# Tuning a minibinder against an Escherichia coli HNH protein

The target was the HNH endonuclease signature motif containing protein from Escherichia coli.

Target sequence: MLTQEELKRVLRYNHETGIFIWIKSVAKRIAVGDVAGNLDPAGYIRIRYKGCLYRAHTLAWLYHYGEFPCMDVDHIDCNKTNNPIANLRLATKHENAT

Starting binder sequence: NITEEEIQEKADGNSNKITKLLGRLRKIKNKRKKRRFKRKLRKIFERRFDEVFRYEKSGDASPEFADALYDQYEDLLEEAVEIQ

All structures and binding effects described here were predicted by computer, and none was measured in an experiment.

## 1. Glu46Tyr

The first change, Glu46Tyr in the binder's second helix, was predicted to be very harmful relative to the starting design, which served as the baseline. Glu46 had rested against target Lys24 and Val32, forming a salt bridge with Lys24 and a hydrogen bond to the backbone of target Ser25. The mutant could not be placed reliably on the target. A bulky, neutral ring was probably a poor substitute for the carboxylate.

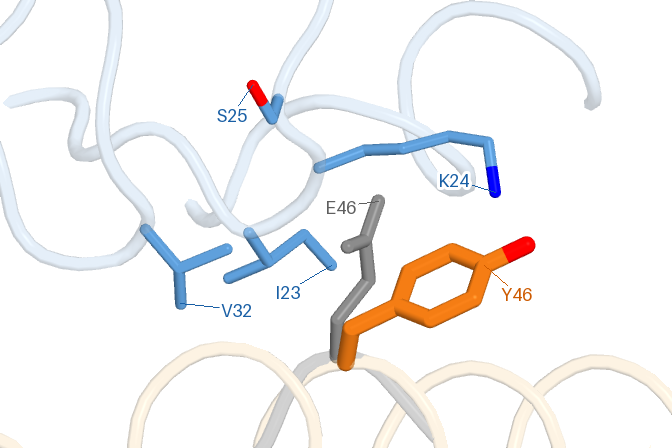
Glu46Tyr overlaid on the baseline pose, with the old side chain gray, the new one orange, and target Ile23, Lys24, Ser25 and Val32 blue. These views use one predicted model apiece and draw its polar contacts as dashes; a bond that most other predictions lack is treated as absent in the text.

## 2. Asp50Asn

Asp50Asn, one turn along the same helix, was predicted to be severely harmful. The aspartate had formed a salt bridge with target Arg9, whereas the mutant had no dependable binding position. Asparagine is nearly the same size but neutral, which suggested that negative charge mattered here.

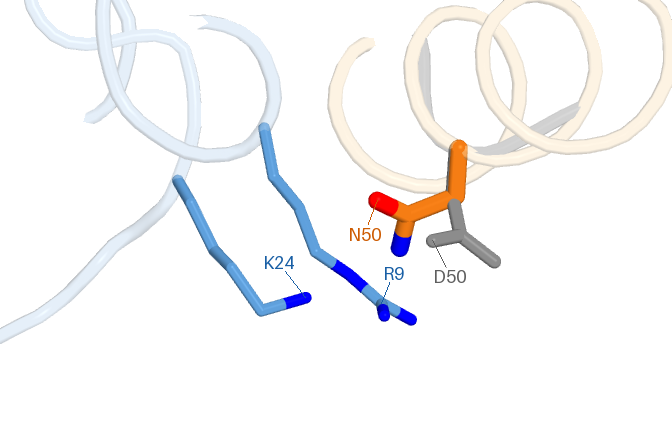
Asp50Asn overlaid on the baseline pose, near target Arg9 and Lys24.

## 3. Glu46Arg

Reversing a charge with Glu46Arg was predicted to be highly harmful. No trustworthy complex emerged, so the new contacts were unknown. Arginine's side chain donates hydrogen bonds where glutamate's accepts them, and it probably suited neither the target's Ser25 backbone nor its positive Lys24.

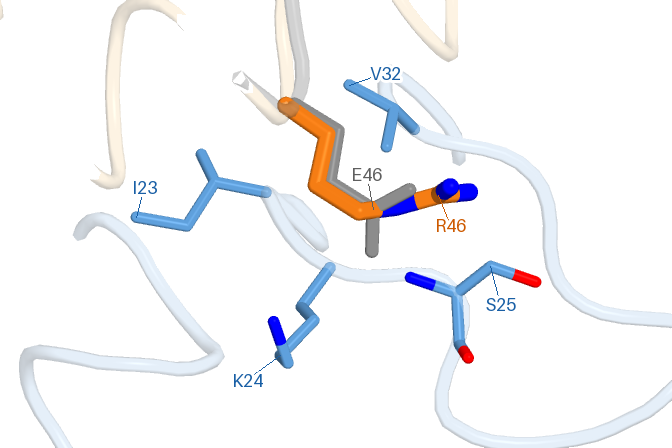
Glu46Arg superimposed on the baseline pose, beside target Ile23, Lys24, Ser25 and Val32.

## 4. Arg42Phe and Tyr70Phe

Together, Arg42Phe and Tyr70Phe were predicted to be very harmful. Binder Arg42, in the second helix, had touched target Ala31, hydrogen-bonded to the Val32 backbone and paired with Asp34. Binder Tyr70, in the third helix, had lain against target Arg12. Phenylalanine lacks the polar groups of both, but the mutant's placement was uncertain and neither change could be blamed individually.

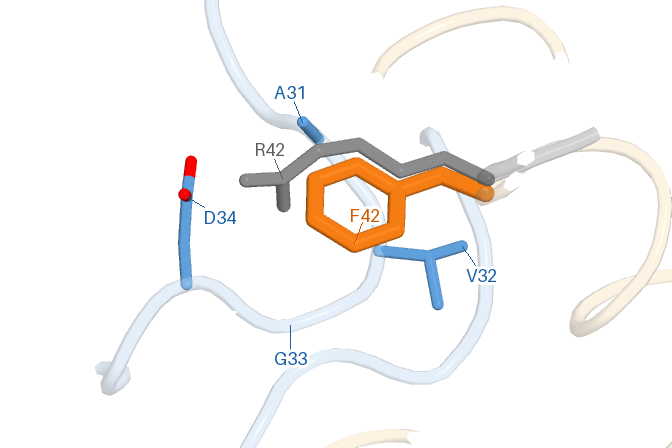
Arg42Phe with target Ala31, Val32, Gly33 and Asp34.

## 5. Glu46Ile and Lys57Arg

The mutant combining Glu46Ile and Lys57Arg, both in the second helix, was predicted to be strongly harmful. It settled into no convincing position. Arginine could in principle have preserved the salt bridge between binder Lys57 and target Glu5, whereas isoleucine's side chain cannot hydrogen-bond to target Ser25. That made Glu46Ile the likelier cause, although it was not tested alone.

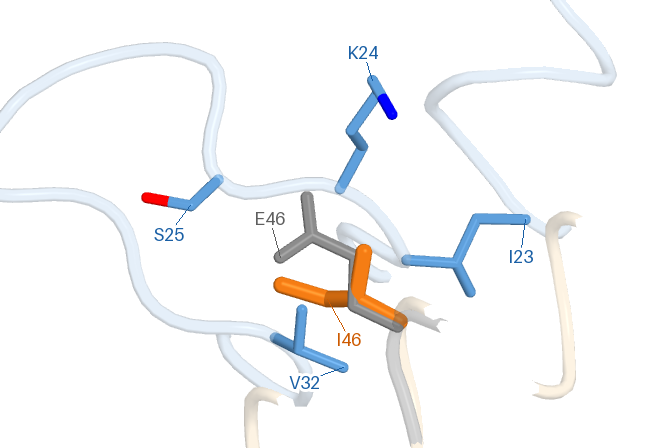
Glu46Ile overlaid on the baseline pose, with target Ile23, Lys24, Ser25 and Val32.

## 6. Asp67Glu and Leu77Phe

Two changes in the third helix, Asp67Glu and Leu77Phe, were jointly predicted to be very harmful. Asp67 had paired with target Arg12, and Leu77 had nestled against target Val32 and Gly33. Both replacements kept the general chemistry while adding size. Crowding was therefore plausible, but there was no reliable complex in which to check it.

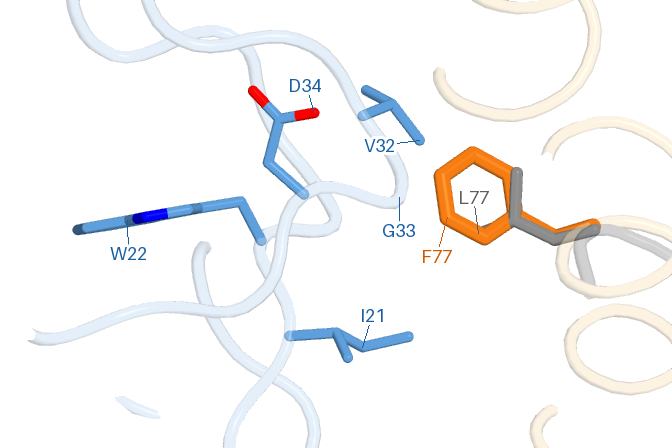
Leu77Phe superimposed on the baseline pose, near target Ile21, Trp22, Val32, Gly33 and Asp34.

## 7. Glu74Thr

Glu74Thr, in the third helix, was predicted to be helpful and became the new baseline. The glutamate had formed a salt bridge with target Arg12 and leaned on target Ile21, while the shorter threonine only grazed them.

Other contacts shifted too. Binder Asp50 switched from target Arg9 to Lys24, and binder Asp67 gained a salt bridge with target Lys8. Binder Glu46 lost its bridge to Lys24, and binder Phe53 lost contact with target Glu5. Since Asp67 and Asp71 of the binder already paired with Arg12, another acid there may have been dispensable, though no single contact clearly explained the gain.

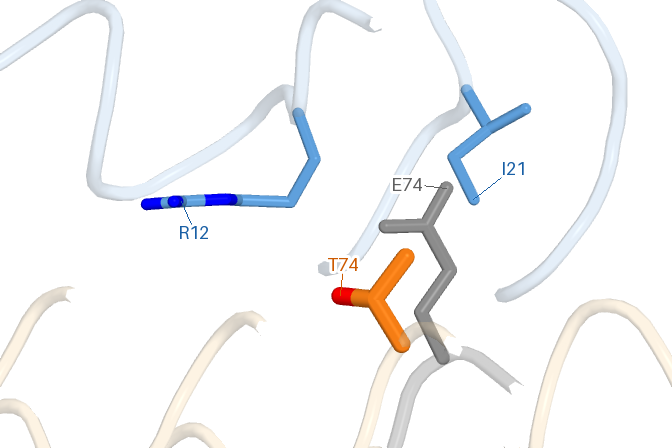
Glu74Thr beside target Arg12 and Ile21.

## 8. Phe53Tyr

Phe53Tyr, in the second helix, was predicted to be harmless but offered no advantage, so it was not kept. Either ring lay against target Arg9, and the added hydroxyl apparently contributed little.

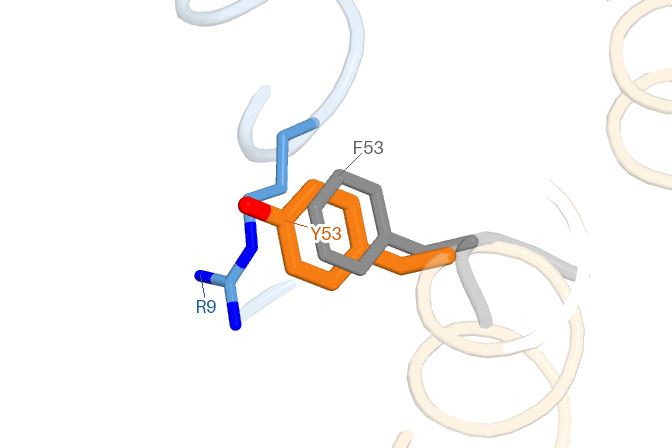
Phe53Tyr next to target Arg9.

## 9. Glu46Asn and Phe53Trp

Pairing Glu46Asn with Phe53Trp was predicted to be highly harmful. Asparagine still touched target Val32 but lacked the hydrogen bond to the Ser25 backbone, and binder Asp50 lost its bridge to target Lys24. Tryptophan maintained the contact with target Arg9. The pattern pointed toward the shorter, neutral residue at position 46, without excluding a cost from the larger ring.

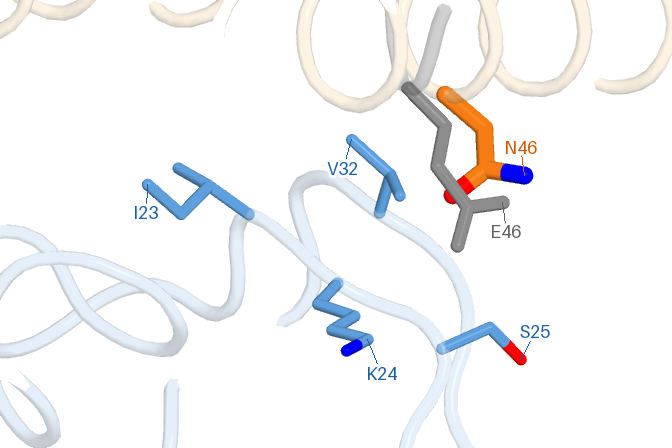
Glu46Asn with target Ile23, Lys24, Ser25 and Val32.

## 10. Leu77Val

Leu77Val was predicted to be severely harmful. Leucine had covered target Val32 and Gly33, and the mutant had no well-defined placement. Valine is also hydrophobic, but it may have been too short to fit snugly against this target loop.

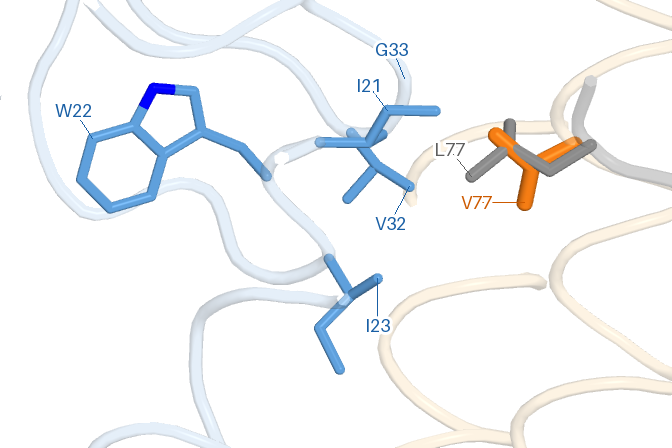
Leu77Val near target Ile21, Trp22, Ile23, Val32 and Gly33.

## 11. Leu41Ile

The second-helix change Leu41Ile was predicted to be helpful, and it joined Glu74Thr in the baseline. Neither side chain touched the target consistently, so the contacts did not explain the gain. An adjustment of packing within the binder was one possibility.

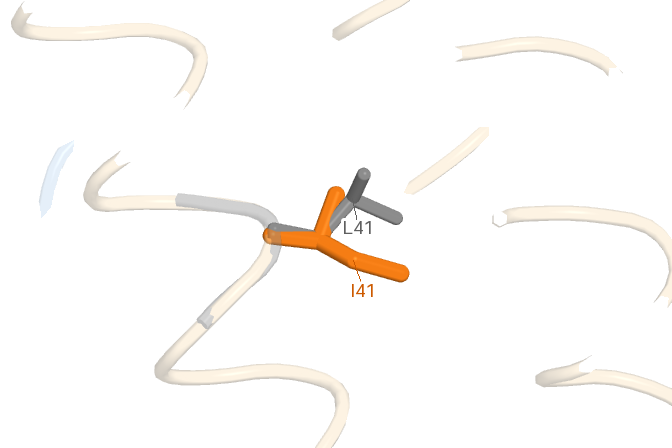
Leu41Ile, with no target residue close enough to be drawn.

## 12. Glu46Ser and Asp71Gln

In combination, Glu46Ser and Asp71Gln were predicted to be very harmful. In this baseline, Glu46 had contacted target Lys24, Ser25 and Val32 and held its backbone hydrogen bond, while serine merely brushed Val32. In the third helix, Asp71's salt bridge with target Arg12 gave way to a faint contact from glutamine. Either loss could have been responsible.

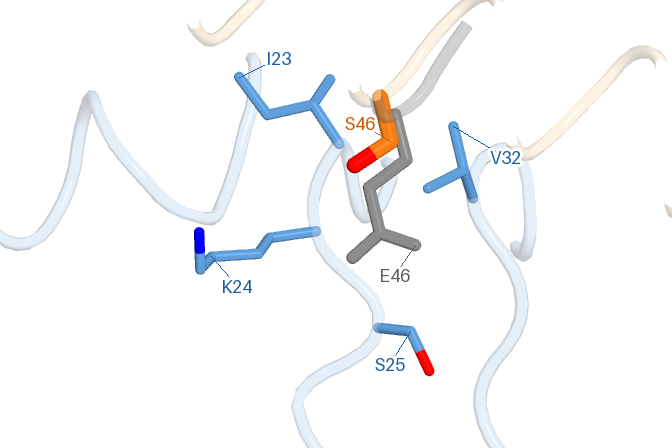
Glu46Ser beside target Ile23, Lys24, Ser25 and Val32.

## 13. Glu78Tyr

Glu78Tyr, in the third helix, was predicted to be essentially neutral and was not carried forward. Glutamate had only skimmed target Asn14 and Ile21. Tyrosine settled against Ile21, as did binder Leu77, showing that extra contact need not improve predicted binding.

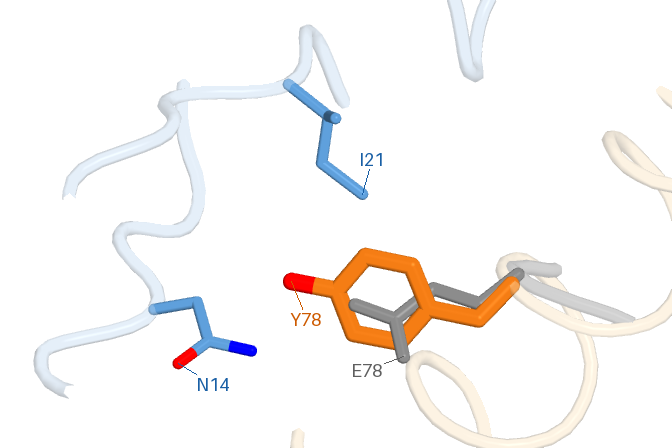
Glu78Tyr with target Asn14 and Ile21.

## 14. Phe49Lys and Asp50Gln

The neighboring changes Phe49Lys and Asp50Gln were predicted to be strongly harmful. Phe49 had sat against target Ile23 and Val32, and Asp50 had paired with target Lys24. The mutant could not be positioned with confidence. It put a charge where a hydrophobic contact had been and removed one from a salt bridge, two plausible costs that could not be separated.

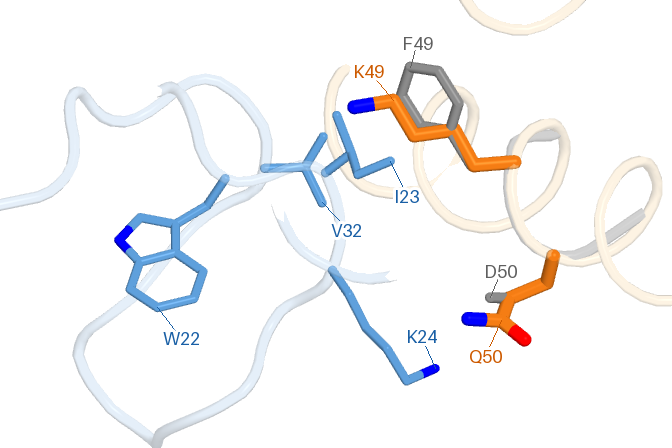
Phe49Lys and Asp50Gln overlaid on the baseline pose, near target Trp22, Ile23, Lys24 and Val32.

## 15. Phe45Tyr

Adding a hydroxyl in the second helix through Phe45Tyr was predicted to be very harmful. Both rings made only glancing contact with target Val32, so the interface offered no explanation. The polar group may have disturbed the binder's own packing.

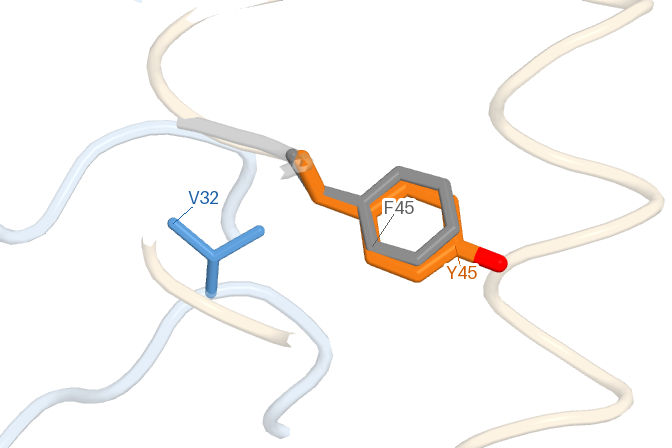
Phe45Tyr near target Val32.

## 16. Asp50Glu and Ala68Glu

Asp50Glu together with Ala68Glu was predicted to be helpful, and both entered the baseline. Glu50 paired with target Arg9 where Asp50 had paired with Lys24, and binder Lys57 regained the bridge to target Glu5 seen in the starting design. Position 68, in the third helix, had no lasting target contact before or after. A longer side chain that stayed acidic at position 50 was a plausible source of the gain, but the credit belonged to the pair.

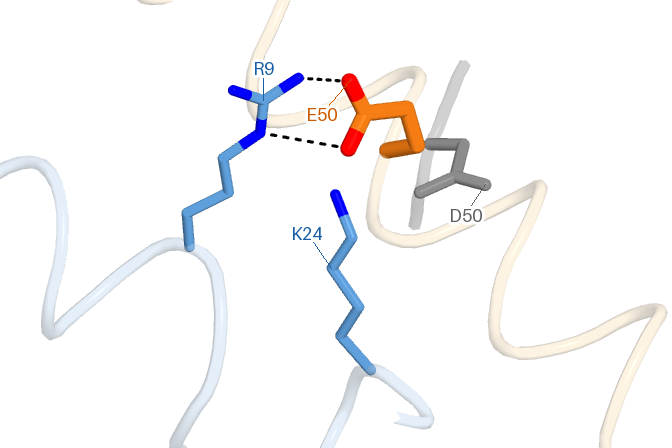
Asp50Glu with target Arg9 and Lys24.

## 17. Leu77Ala

Leu77Ala was predicted to be highly harmful. Alanine still touched target Val32 but no longer reached Gly33. Binder Arg42 lost its bonds to the target's Val32 backbone and Asp34, and binder Tyr70 left target Ile23. New contacts, from Arg42 to target Ser25 and binder Phe45 to Val32, did not compensate. As with valine, the result suggested that leucine's reach helped seat the target loop.

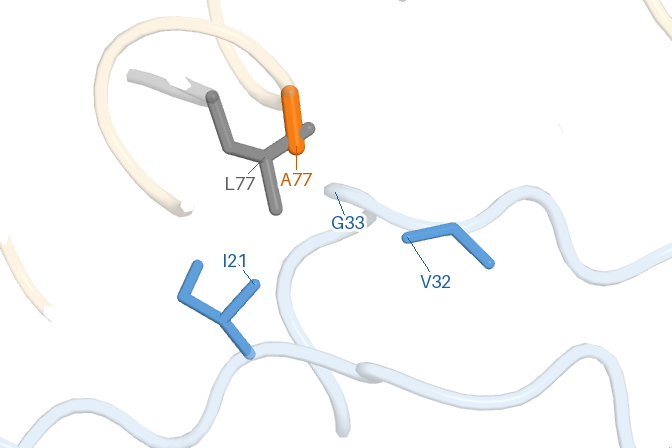
Leu77Ala beside target Ile21, Val32 and Gly33.

## 18. Lys57Gln

Removing a positive charge with Lys57Gln was predicted to be harmful, though less so than the earlier setbacks. Lysine's salt bridge with target Glu5 dwindled to a marginal contact, suggesting that this charge pair played a useful supporting role.

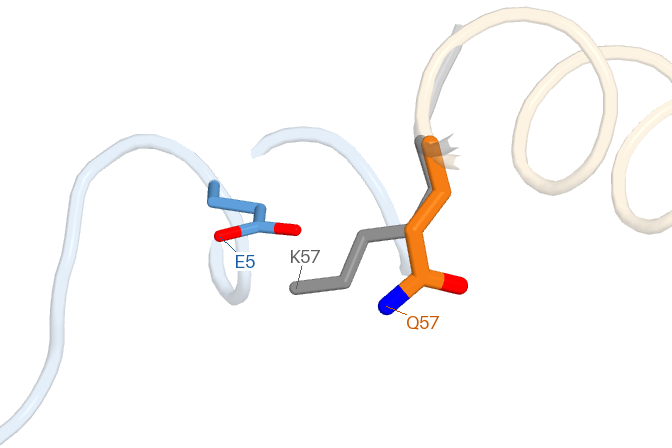
Lys57Gln next to target Glu5.

## 19. Glu46Arg

Tried again on the current baseline, Glu46Arg was predicted to be very harmful. Arginine stayed against target Val32 but lost the Lys24 contact and the Ser25 hydrogen bond. Binder Arg42 traded its hold on Val32 for contact with target Gly33. Binder Glu56 displaced Glu50 as the partner of target Arg9 and came close to the like-charged target Glu5. The reversal thus appeared to unsettle contacts all along the second helix.

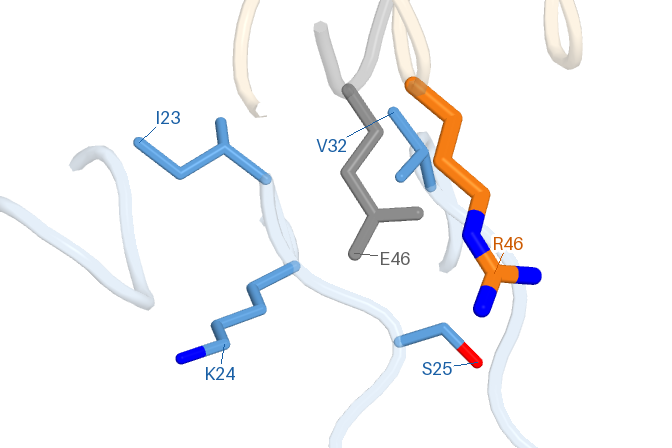
Glu46Arg with target Ile23, Lys24, Ser25 and Val32.

## The final design

The best design was mutant 16, which carried Leu41Ile, Asp50Glu, Ala68Glu and Glu74Thr. It was predicted to be far better than the starting binder, and its interface was modelled with confidence.

Final binder sequence: NITEEEIQEKADGNSNKITKLLGRLRKIKNKRKKRRFKRKIRKIFERRFEEVFRYEKSGDASPEFADELYDQYTDLLEEAVEIQ

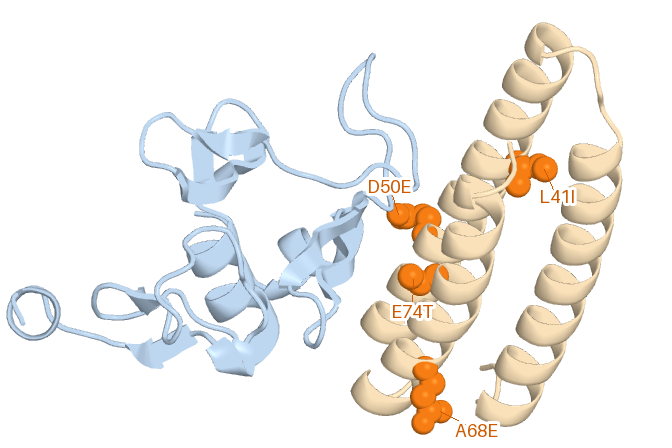
The whole final complex, with the target pale blue, the binder pale orange and the side chains that differ from the start as orange spheres.

## What this target wants from a binder

The predictions favored hydrophobic side chains against the target's loops: binder Phe49 on target Ile23 and Val32, Leu77 on Val32 and Gly33, and Val81 on Gly33. Polar anchors flanked these contacts, with binder Glu46 bonded to the target's Ser25 backbone and binder Arg42 to its Val32 backbone and Asp34.

Elsewhere, the favored design matched charges. An acid at binder position 50 faced target Arg9, binder Lys57 faced Glu5, and binder Asp67 and Asp71 faced Arg12, while threonine was preferred to another acid at position 74. Binder Tyr70 rested on target Arg12 and Ile23, and either phenylalanine or tyrosine served at position 53. Support for positions 42, 49, 67, 70 and 71 came only from contacts and paired changes, and position 81 was never varied.

The predictions argued against replacing Glu46, shortening Leu77, neutralizing position 50 or 57, or adding a hydroxyl to Phe45. They favored preserving the anchors and making modest changes around them, including some, like Leu41Ile, with no steady contact with the target.